# An antibody Fv against the response regulator CheY

An arginine in a loop of the target met both antibody chains in the starting complex, pairing with a heavy-chain glutamate and a light-chain aspartate. The target was the response regulator receiver domain protein (CheY) of Pararhodospirillum photometricum. Binding was never measured, and all structures and outcomes here were computed.

Target sequence: MHRSTLTLPLCLEALMAQILLVDDVRLVRATLAKFLASVGHEVAQTDSVAAALNHVESHPVHLVITDLWMPEADGRTLIRTLAQRRPRLPVIAITGGSPGITETDSLEVALAAGAVSVLMKPVTRQDLLGAVDQALCSVRESAAR

Starting Fv: VH: QVQLVQSGAEVKKPGSSVKVSCKASGGTFGNDELSWVRQAPGQGLEWMGSIVLNSGATNYAQKFQGRVTITADESTSTAYMELSSLRSEDTAVYYCARTSRSGETHWGQGTLVTVSS VL: DIQMTQSPSSVSASVGDRVTITCRASQGILFYLNWYQQKPGKAPKLLIYAAVRLASGVPSRFSGSGSGTDFTLTISSLQPEDFATYYCQQDTFKSTFGQGTKVEIK

Predicted complex (target, then binder):
């Protein structure tokens, strides 16, 4: 059996999703948004948990990408709240760590809150787009089961 | 497996409210969603709103915002839809539908609500 | 709200015909598209979910395709029990249904 050739048609085609990007650092947010837009995704940007939740309640969103540790916003709260309100909405966490918290601890915290995957800063274009494809494909594969 | 049994038909006067129940069996609440969909005579399907069964989080169609309330009672495995300020154009069959995490959906038998003066 | 437009509104067809019904979303819905069959006096029955997935117990003559905004339900060889009304439904956020397509015997 060769599992690698069973990619679903949607995963092979351009998945043009509506993505919500949450990060308080404007330059990082703008850079990641450009990567996502380069393959046709529509990207909304917010810099707080409150704005992100309001956006999800007002607009169709297929994927959320959030920084885990923000000075004035708790990405864990966002992830946990979305798991309760929109359980089929995948969330990717991004982290560079936080004082006193290791990369391993950040990974465990994000997954425990409900993130489907975690990206470590600095995030390359290839890693970001690969994680997005995997997140959207995993939702499709879960729906198939 | 999953079975949804709805309350019986009702006749209501304009301006009143109706509360339709939907009892679920099979499986746990989990992260399943339960939706309410109505169909007026000779018309198509119209989504009214939903509730995530384990968290109680609701989402309503704009058209029904302010008139519809969807609730769930975990102890009885029953969801409810209450529609207030009834008008004759609210005459319809009201369905509940339960959607699993995978996206598979099972429907109740429907409840006819007739609003007549 | 995301508008779902089905085409055609009705089809007159014979047993054995290939029937194609389309559904267009006013904005991208990825693969969050379901197809339902409904016969008079009955609740809708799920045929296809996630745009392409056959629901349990549904015959293989039914198939779904598409992603993004344009979706298709195909009945490869129409059977007598397939005369019904078909609905698409987007299920991303505040769900909406298409207006329906009635498949009638010619």
């Amino acid at each position: 059996m060769h599992r690698s050739t069973l990619t679903l048609p949607l995963c092979l085609e351009a998945l043009m999703a509506q993505i919500l990007l949450v990060d308080d650092v404007r330059l990082v947010r703008a850079t990641l948004a450009k990567f996502l837009a380069s393959v046709g995704h529509e990207v909304a940007q917010t810099d707080s948990v409150a704005a992100a939740l309001n956006h999800v309640e007002s607009h169709p969103v297929h994927l959320v990408i959030t920084d885990l540790w923000m000075p004035e916003a708790d990405g864990r709260t966002l992830i946990r709240t979305l798991a309760q309100r929109r359980p089929r909405l995948p969330v990717i966490a991004i982290t560079g760590g936080s004082p006193g918290i290791t990369e391993t601890d950040s990974l465990e915290v994000a997954l425990a809150a409900g993130a489907v995957s975690v990206l470590m800063k600095p995030v390359t274009r290839q890693d970001l787009l690969g994680a997005v494809d995997q997140a959207l494909c995993s939702v499709r594969e879960s729906a198939a089961r | 497996q999953v079975q949804l049994v709805q309350s019986g038909a009702e006749v209501k006067k304009p301006g009143s409210s109706v509360k339709v129940s939907c009892k679920a069996s099979g499986g746990t609440f989990g992260n399943d969603e339960l939706s309410w969909v109505r169909q007026a005579p000779g018309q198509g399907l119209e989504w009214m709103g939903s509730i995530v069964l384990n968290s109680g989080a609701t989402n309503y169609a704009q058209k029904f915002q302010g008139r519809v309330t969807i609730t769930a009672d975990e102890s009885t495995s029953t969801a409810y839809m209450e529609l207030s300020s009834l008008r004759s154009e609210d005459t319809a069959v009201y369905y509940c539908a339960r959607t699993s995490r995978s996206g598979e959906t099972h429907w109740g038998q429907g409840t006819l609500v007739t609003v007549s003066s | 709200d995301i508008q779902m437009t089905q085409s055609p509104s009705s089809v007159s067809a014979s047993v054995g015909d290939r029937v194609t019904i389309t559904c267009r979303a006013s904005q991208g819905i990825l693969f969050y598209l379901n197809w339902y069959q409904q016969k008079p006096g009955k609740a809708p029955k799920l045929l296809i979910y996630a745009a392409v997935r056959l629901a349990s117990g549904v015959p293989s003559r039914f198939s779904g395709s598409g992603s993004g905004t344009d979706f298709t339900l195909t009945i490869s060889s129409l059977q007598p029990e397939d005369f019904a009304t078909y609905y698409c439904q987007q299920d991303t956020f505040k769900s909406t249904f298409g207006q329906g397509t009635k498949v009638e015997i010619k």

Residues are numbered sequentially along each chain, not by an antibody scheme. Each trial was built on and compared with the template, the best design up to that point.

## The arginine loop and light CDR1

In trial 1, heavy Glu33→Trp gave a large predicted loss. The CDR1 glutamate had formed a salt bridge with target Arg88, whereas tryptophan only lay against it. The bridge from light Asp91 to the same arginine also disappeared, suggesting that aromatic packing could not replace the charge pairing.

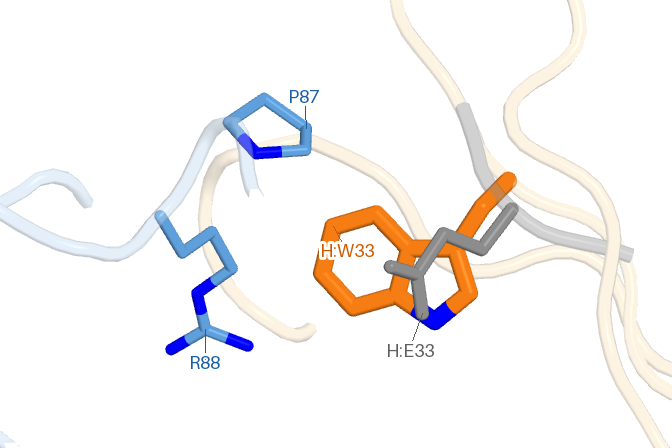
Heavy Glu33→Trp, with the old side chain in gray, the new one in orange, and target Pro87 and Arg88 in blue. The close-ups each come from a single predicted structure, whose polar contacts are dashed; the text counts only contacts that most of the models share.

Light Tyr32→Phe, in trial 2, ranked about level with the template and was not kept. Either ring rested against target His62 and Val139, so the hydroxyl of this CDR1 tyrosine seemed to add little.

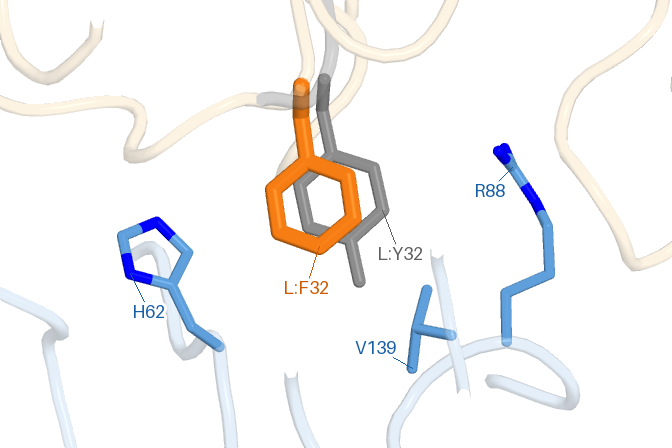
Light Tyr32→Phe beside target His62, Arg88 and Val139.

With light Ile29→Asn, trial 3 was expected to be a weaker binder. Both side chains only grazed target His62, but their CDR1 neighbors changed partners: light Leu30 left target Leu15, and light Phe31 traded target Val139 for Ala17 and His62. The isoleucine may have helped hold the loop in shape.

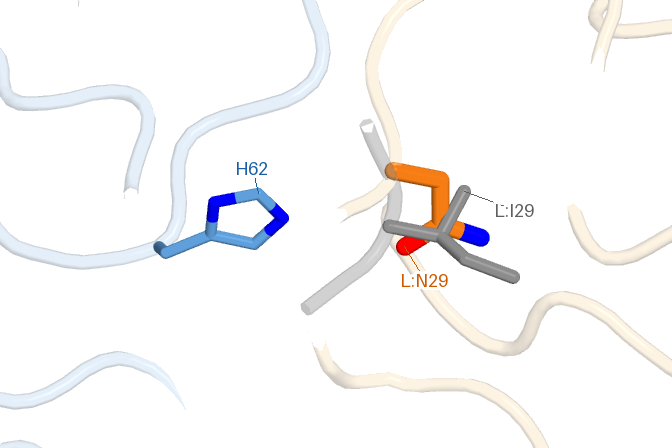
Light Ile29→Asn near target His62.

## The heavy chain along the target helices and loop

Trial 4, heavy Ser55→Tyr + heavy Thr99→Asn + light Lys94→Glu, ranked far lower. In the template, heavy Ser55 hydrogen-bonded to the backbone of target Gln84, heavy Thr99 brushed target Arg88, and light Lys94 had no consistent partner. The variant could not be placed reliably, and no single replacement could be blamed.

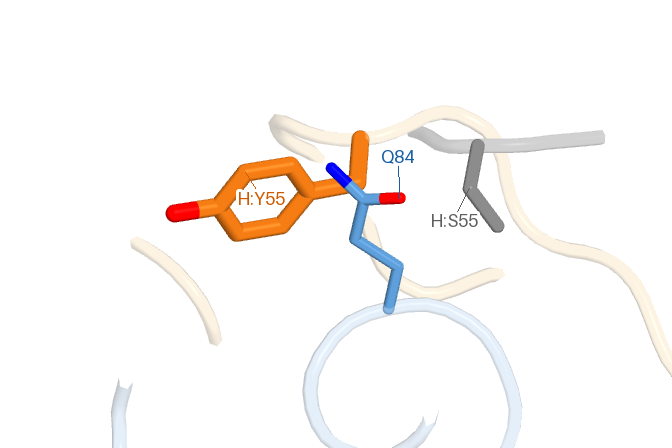
Heavy Ser55→Tyr with target Gln84.

The calculation strongly disfavored heavy Glu33→Pro in trial 5, and it produced no dependable pose. Like tryptophan, proline removed the charge that had paired with target Arg88, a likely common cause. It may also have strained the backbone.

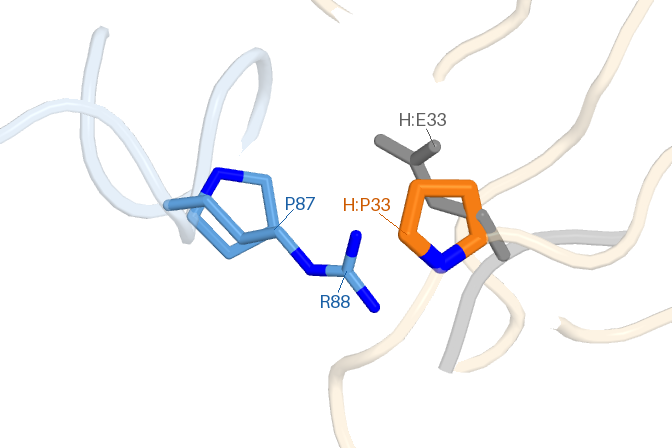
Heavy Glu33→Pro with target Pro87 and Arg88.

In trial 6, heavy Ala57→Tyr gave a predicted gain and entered the template. The CDR2 tyrosine kept alanine's contact with target Arg85 and reached far enough to hydrogen-bond to target Glu57 on another helix. That bond plausibly outweighed the loss of a backbone hydrogen bond from light Thr92 to target Arg86.

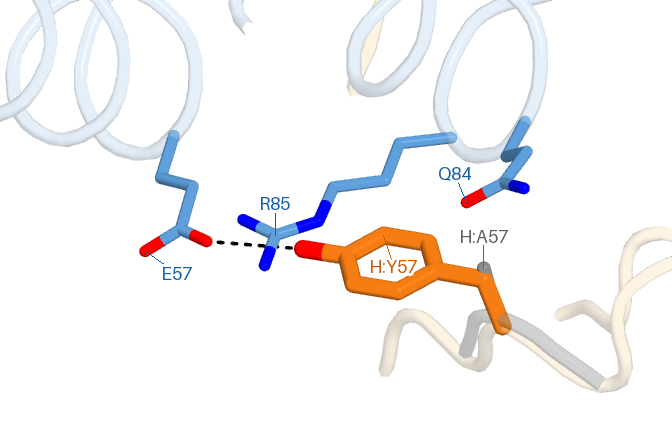
Heavy Ala57→Tyr among target Glu57, Gln84 and Arg85.

## The CDR3 loops and their neighbors

Heavy Arg101→Leu + light Tyr32→Trp + light Asp91→Leu, in trial 7, was predicted to stabilize the complex, and all three were carried forward. Heavy Arg101 had scarcely reached target Arg88, whereas leucine lay against target Pro87, Arg88 and Arg140. Light Trp32 met target Arg88 instead of His62 and Val139, and light Leu91 made a backbone hydrogen bond to that arginine in place of the salt bridge.

The pose also shifted, with the backbone of light Gly28 switching from target Gln18 to His62. Removing a positive charge near the target's arginines may have helped, as may setting a broad aromatic ring against one, but the contributions were not separated.

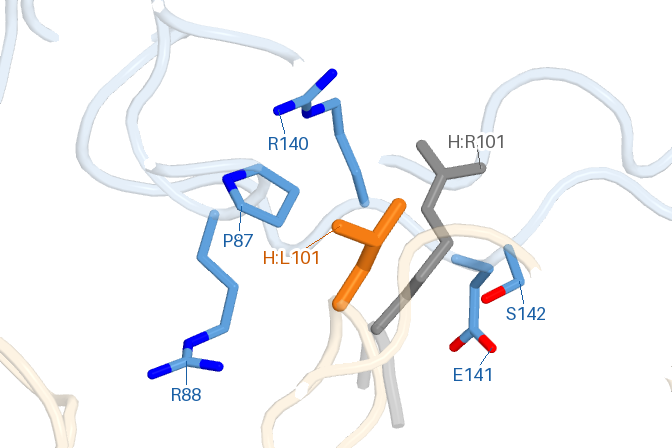
Heavy Arg101→Leu with target Pro87, Arg88, Arg140, Glu141 and Ser142.

Trial 8, heavy Ser102→Glu, brought no clear predicted change, and the template stood. Serine had skimmed target Val139 and Arg140. Glutamate made fuller contact with the valine while light Arg53 lost its own, perhaps an even exchange.

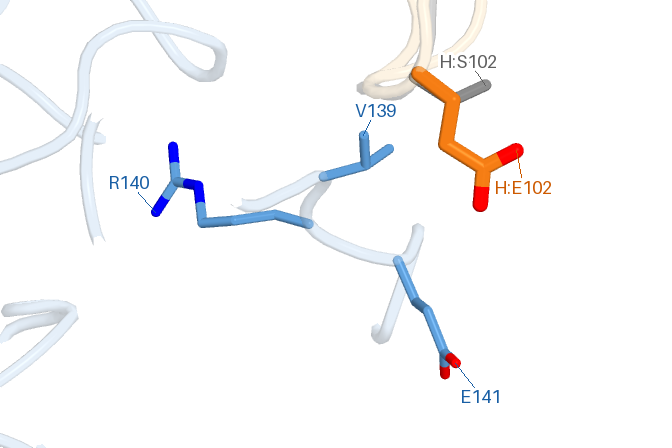
Heavy Ser102→Glu beside target Val139, Arg140 and Glu141.

Light Ser95→Tyr ranked higher in trial 9 and became part of the template. The CDR3 serine had made no lasting contact, but tyrosine hydrogen-bonded to target Arg88, so its longer reach probably explained the gain. Elsewhere, light Phe31 moved from target Leu10 to Leu8, and light Arg53 came away from target Val139.

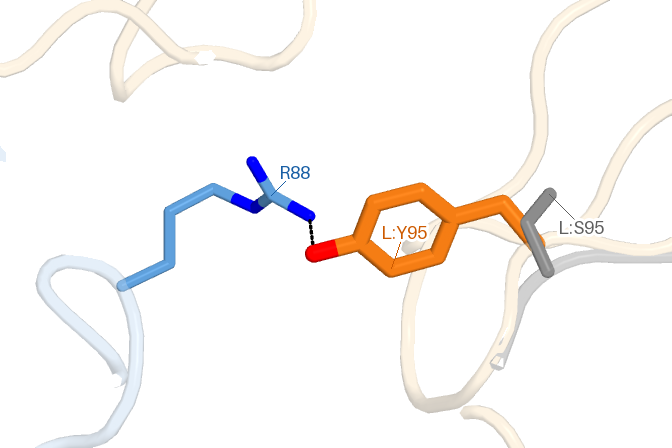
Light Ser95→Tyr with target Arg88.

In trial 10, light Phe93→Tyr was neither favored nor disfavored, and was not adopted. The ring still covered target Glu57 through Pro60 and added hydrogen bonds to the backbone of target Glu57 and Ser58. However, the pose moved and contacts were exchanged, with light Gln27 losing target Gln18 and heavy Leu101 losing target Arg140. Such losses may have offset the new bonds.

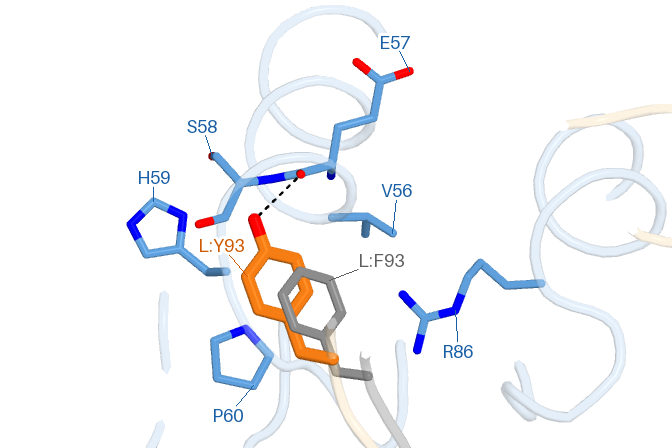
Light Phe93→Tyr with target Val56 through Pro60 and Arg86.

## The CDR2 loops of both chains

Trial 11, heavy Tyr57→Gln + heavy Ser102→Met + light Arg53→Phe, was expected to be a much weaker binder. Glutamine touched target Gln84 and Arg85 but lacked tyrosine's hydrogen bond to target Glu57. Methionine and phenylalanine firmed up marginal contacts with target Val139 and Leu8, respectively, while heavy Leu101 parted from target Arg140. The missing hydrogen bond was a plausible contributor, though it was not isolated here.

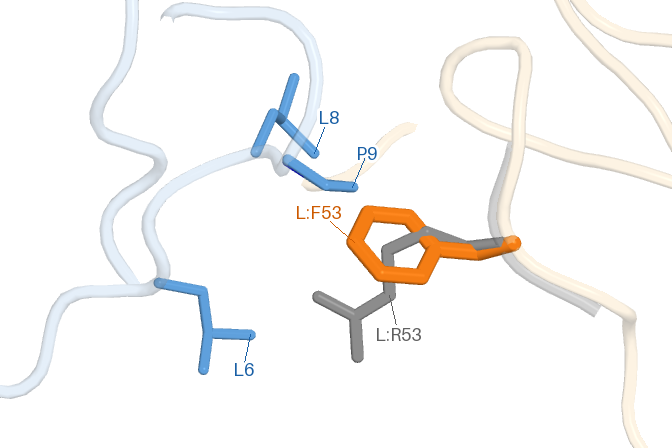
Light Arg53→Phe near target Leu6, Leu8 and Pro9.

## Heavy CDR3 and CDR1

Heavy Thr99→Gln left the ranking essentially unchanged in trial 12 and was set aside. Despite its greater length, glutamine remained at the fringe of target Arg88, as threonine had.

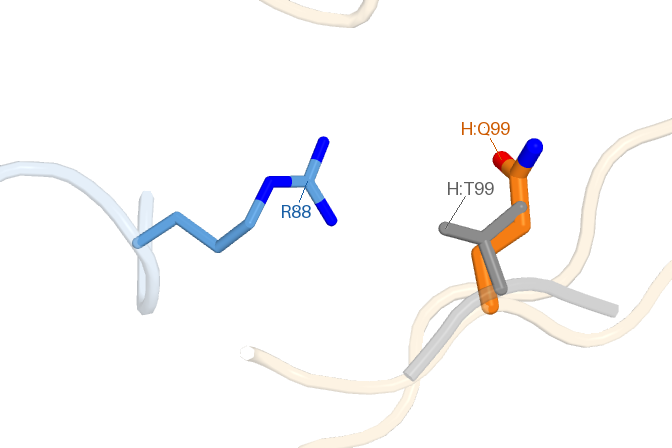
Heavy Thr99→Gln near target Arg88.

Trial 13, heavy Asp32→Glu, ranked alongside the template, which kept its aspartate. Both acids made only glancing contact with target Ser142, consistent with a peripheral position.

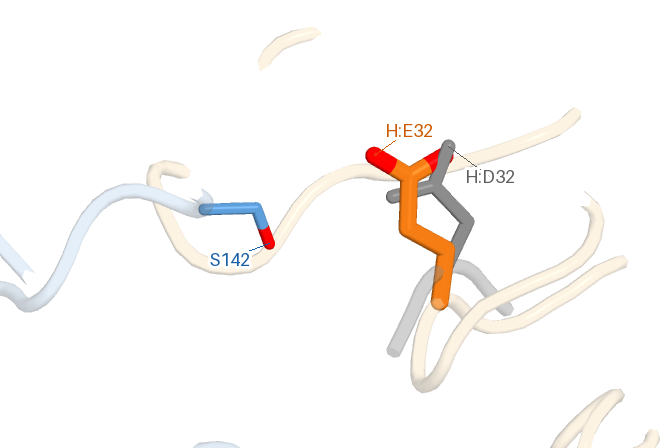
Heavy Asp32→Glu near target Ser142.

With heavy Leu101→Met, trial 14 was expected to bind about as well, and leucine stayed. Methionine held on to target Pro87 and Arg88 but not Arg140 or Glu141, suggesting that the latter contacts mattered little.

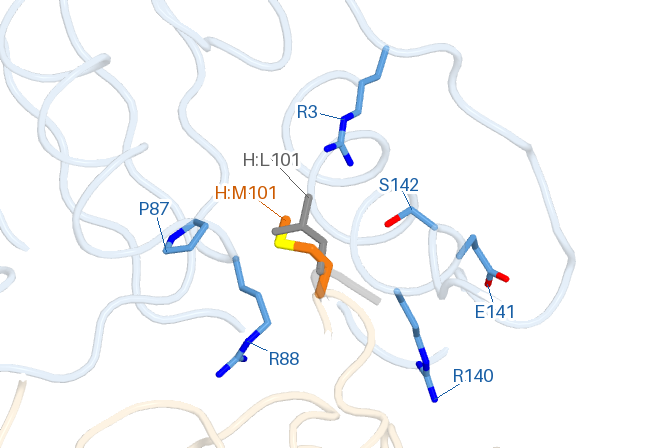
Heavy Leu101→Met with target Arg3, Pro87, Arg88 and Arg140 through Ser142.

## Light CDR1 and heavy CDR2

In trial 15, heavy Tyr57→Asp + light Ile29→Gln + light Leu30→Ile produced a large predicted loss. In the template, the tyrosine had engaged target Glu57 and Arg85, the isoleucine had grazed target His62, and the leucine had lain against target Leu15, Ala17 and His62. No trustworthy pose emerged to explain the result. Aspartate might have repelled target Glu57, and a polar residue at light position 29 had already been disfavored alone.

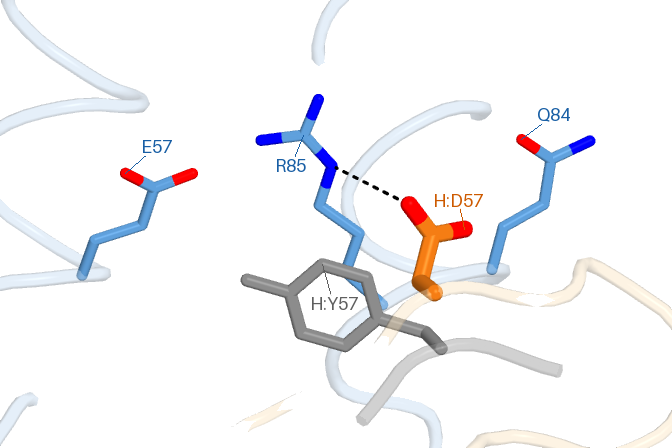
Heavy Tyr57→Asp with target Glu57, Gln84 and Arg85.

Light Phe31→Lys, in trial 16, was predicted to destabilize the complex severely. Phenylalanine had sat against target Leu8, Cys11 and Val139, while the variant's placement was too uncertain to assign contacts. A charged side chain was presumably a poor match for this nonpolar patch.

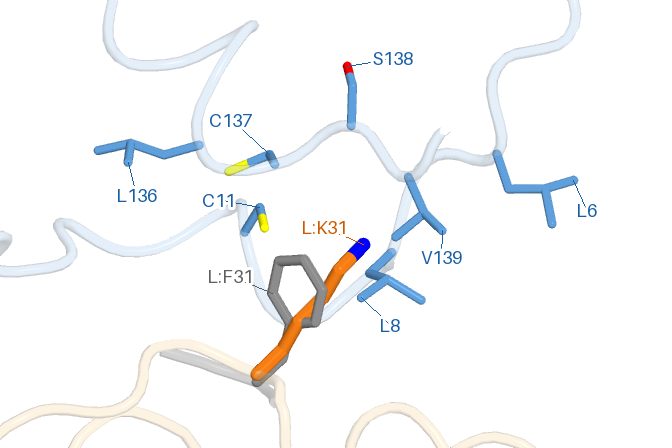
Light Phe31→Lys laid onto the template's pose, with target Leu6, Leu8, Cys11 and Leu136 through Val139.

## The interface as a whole

The best design came from trial 9 and ranked far above the start. It carried heavy Ala57→Tyr + heavy Arg101→Leu + light Tyr32→Trp + light Asp91→Leu + light Ser95→Tyr, and its interface was predicted with confidence.

Final Fv: VH: QVQLVQSGAEVKKPGSSVKVSCKASGGTFGNDELSWVRQAPGQGLEWMGSIVLNSGYTNYAQKFQGRVTITADESTSTAYMELSSLRSEDTAVYYCARTSLSGETHWGQGTLVTVSS VL: DIQMTQSPSSVSASVGDRVTITCRASQGILFWLNWYQQKPGKAPKLLIYAAVRLASGVPSRFSGSGSGTDFTLTISSLQPEDFATYYCQQLTFKYTFGQGTKVEIK

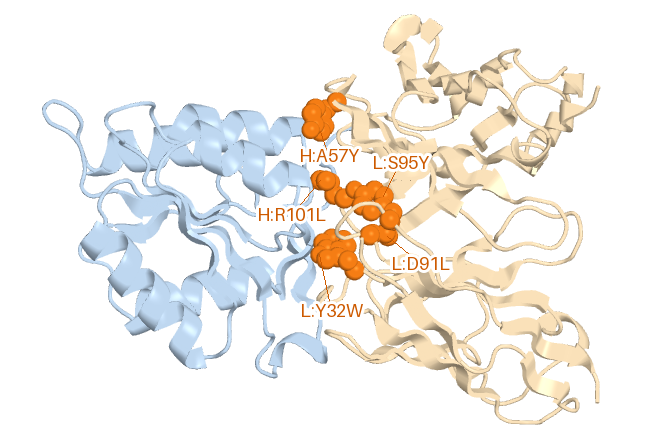
The final complex, with the target in pale blue, the binder in pale orange, and side chains that differ from the start as orange spheres.

The predictions favored surrounding target Arg88 with an acid at heavy 33 and a tyrosine hydroxyl at light 95. Leucine at heavy 101, tryptophan at light 32 and leucine at light 91 were favored as a set, with methionine an acceptable alternative at heavy 101. Farther out, they favored tyrosine at heavy 57 to reach target Glu57 and phenylalanine at light 31 to cover the nonpolar patch. Either phenylalanine or tyrosine served at light 93.

The replacements to avoid, by these predictions, were those that removed the acid at heavy 33, put a polar residue at light 29 or placed a positive charge at light 31. Longer side chains at heavy 32, 99 and 102 offered no clear predicted benefit.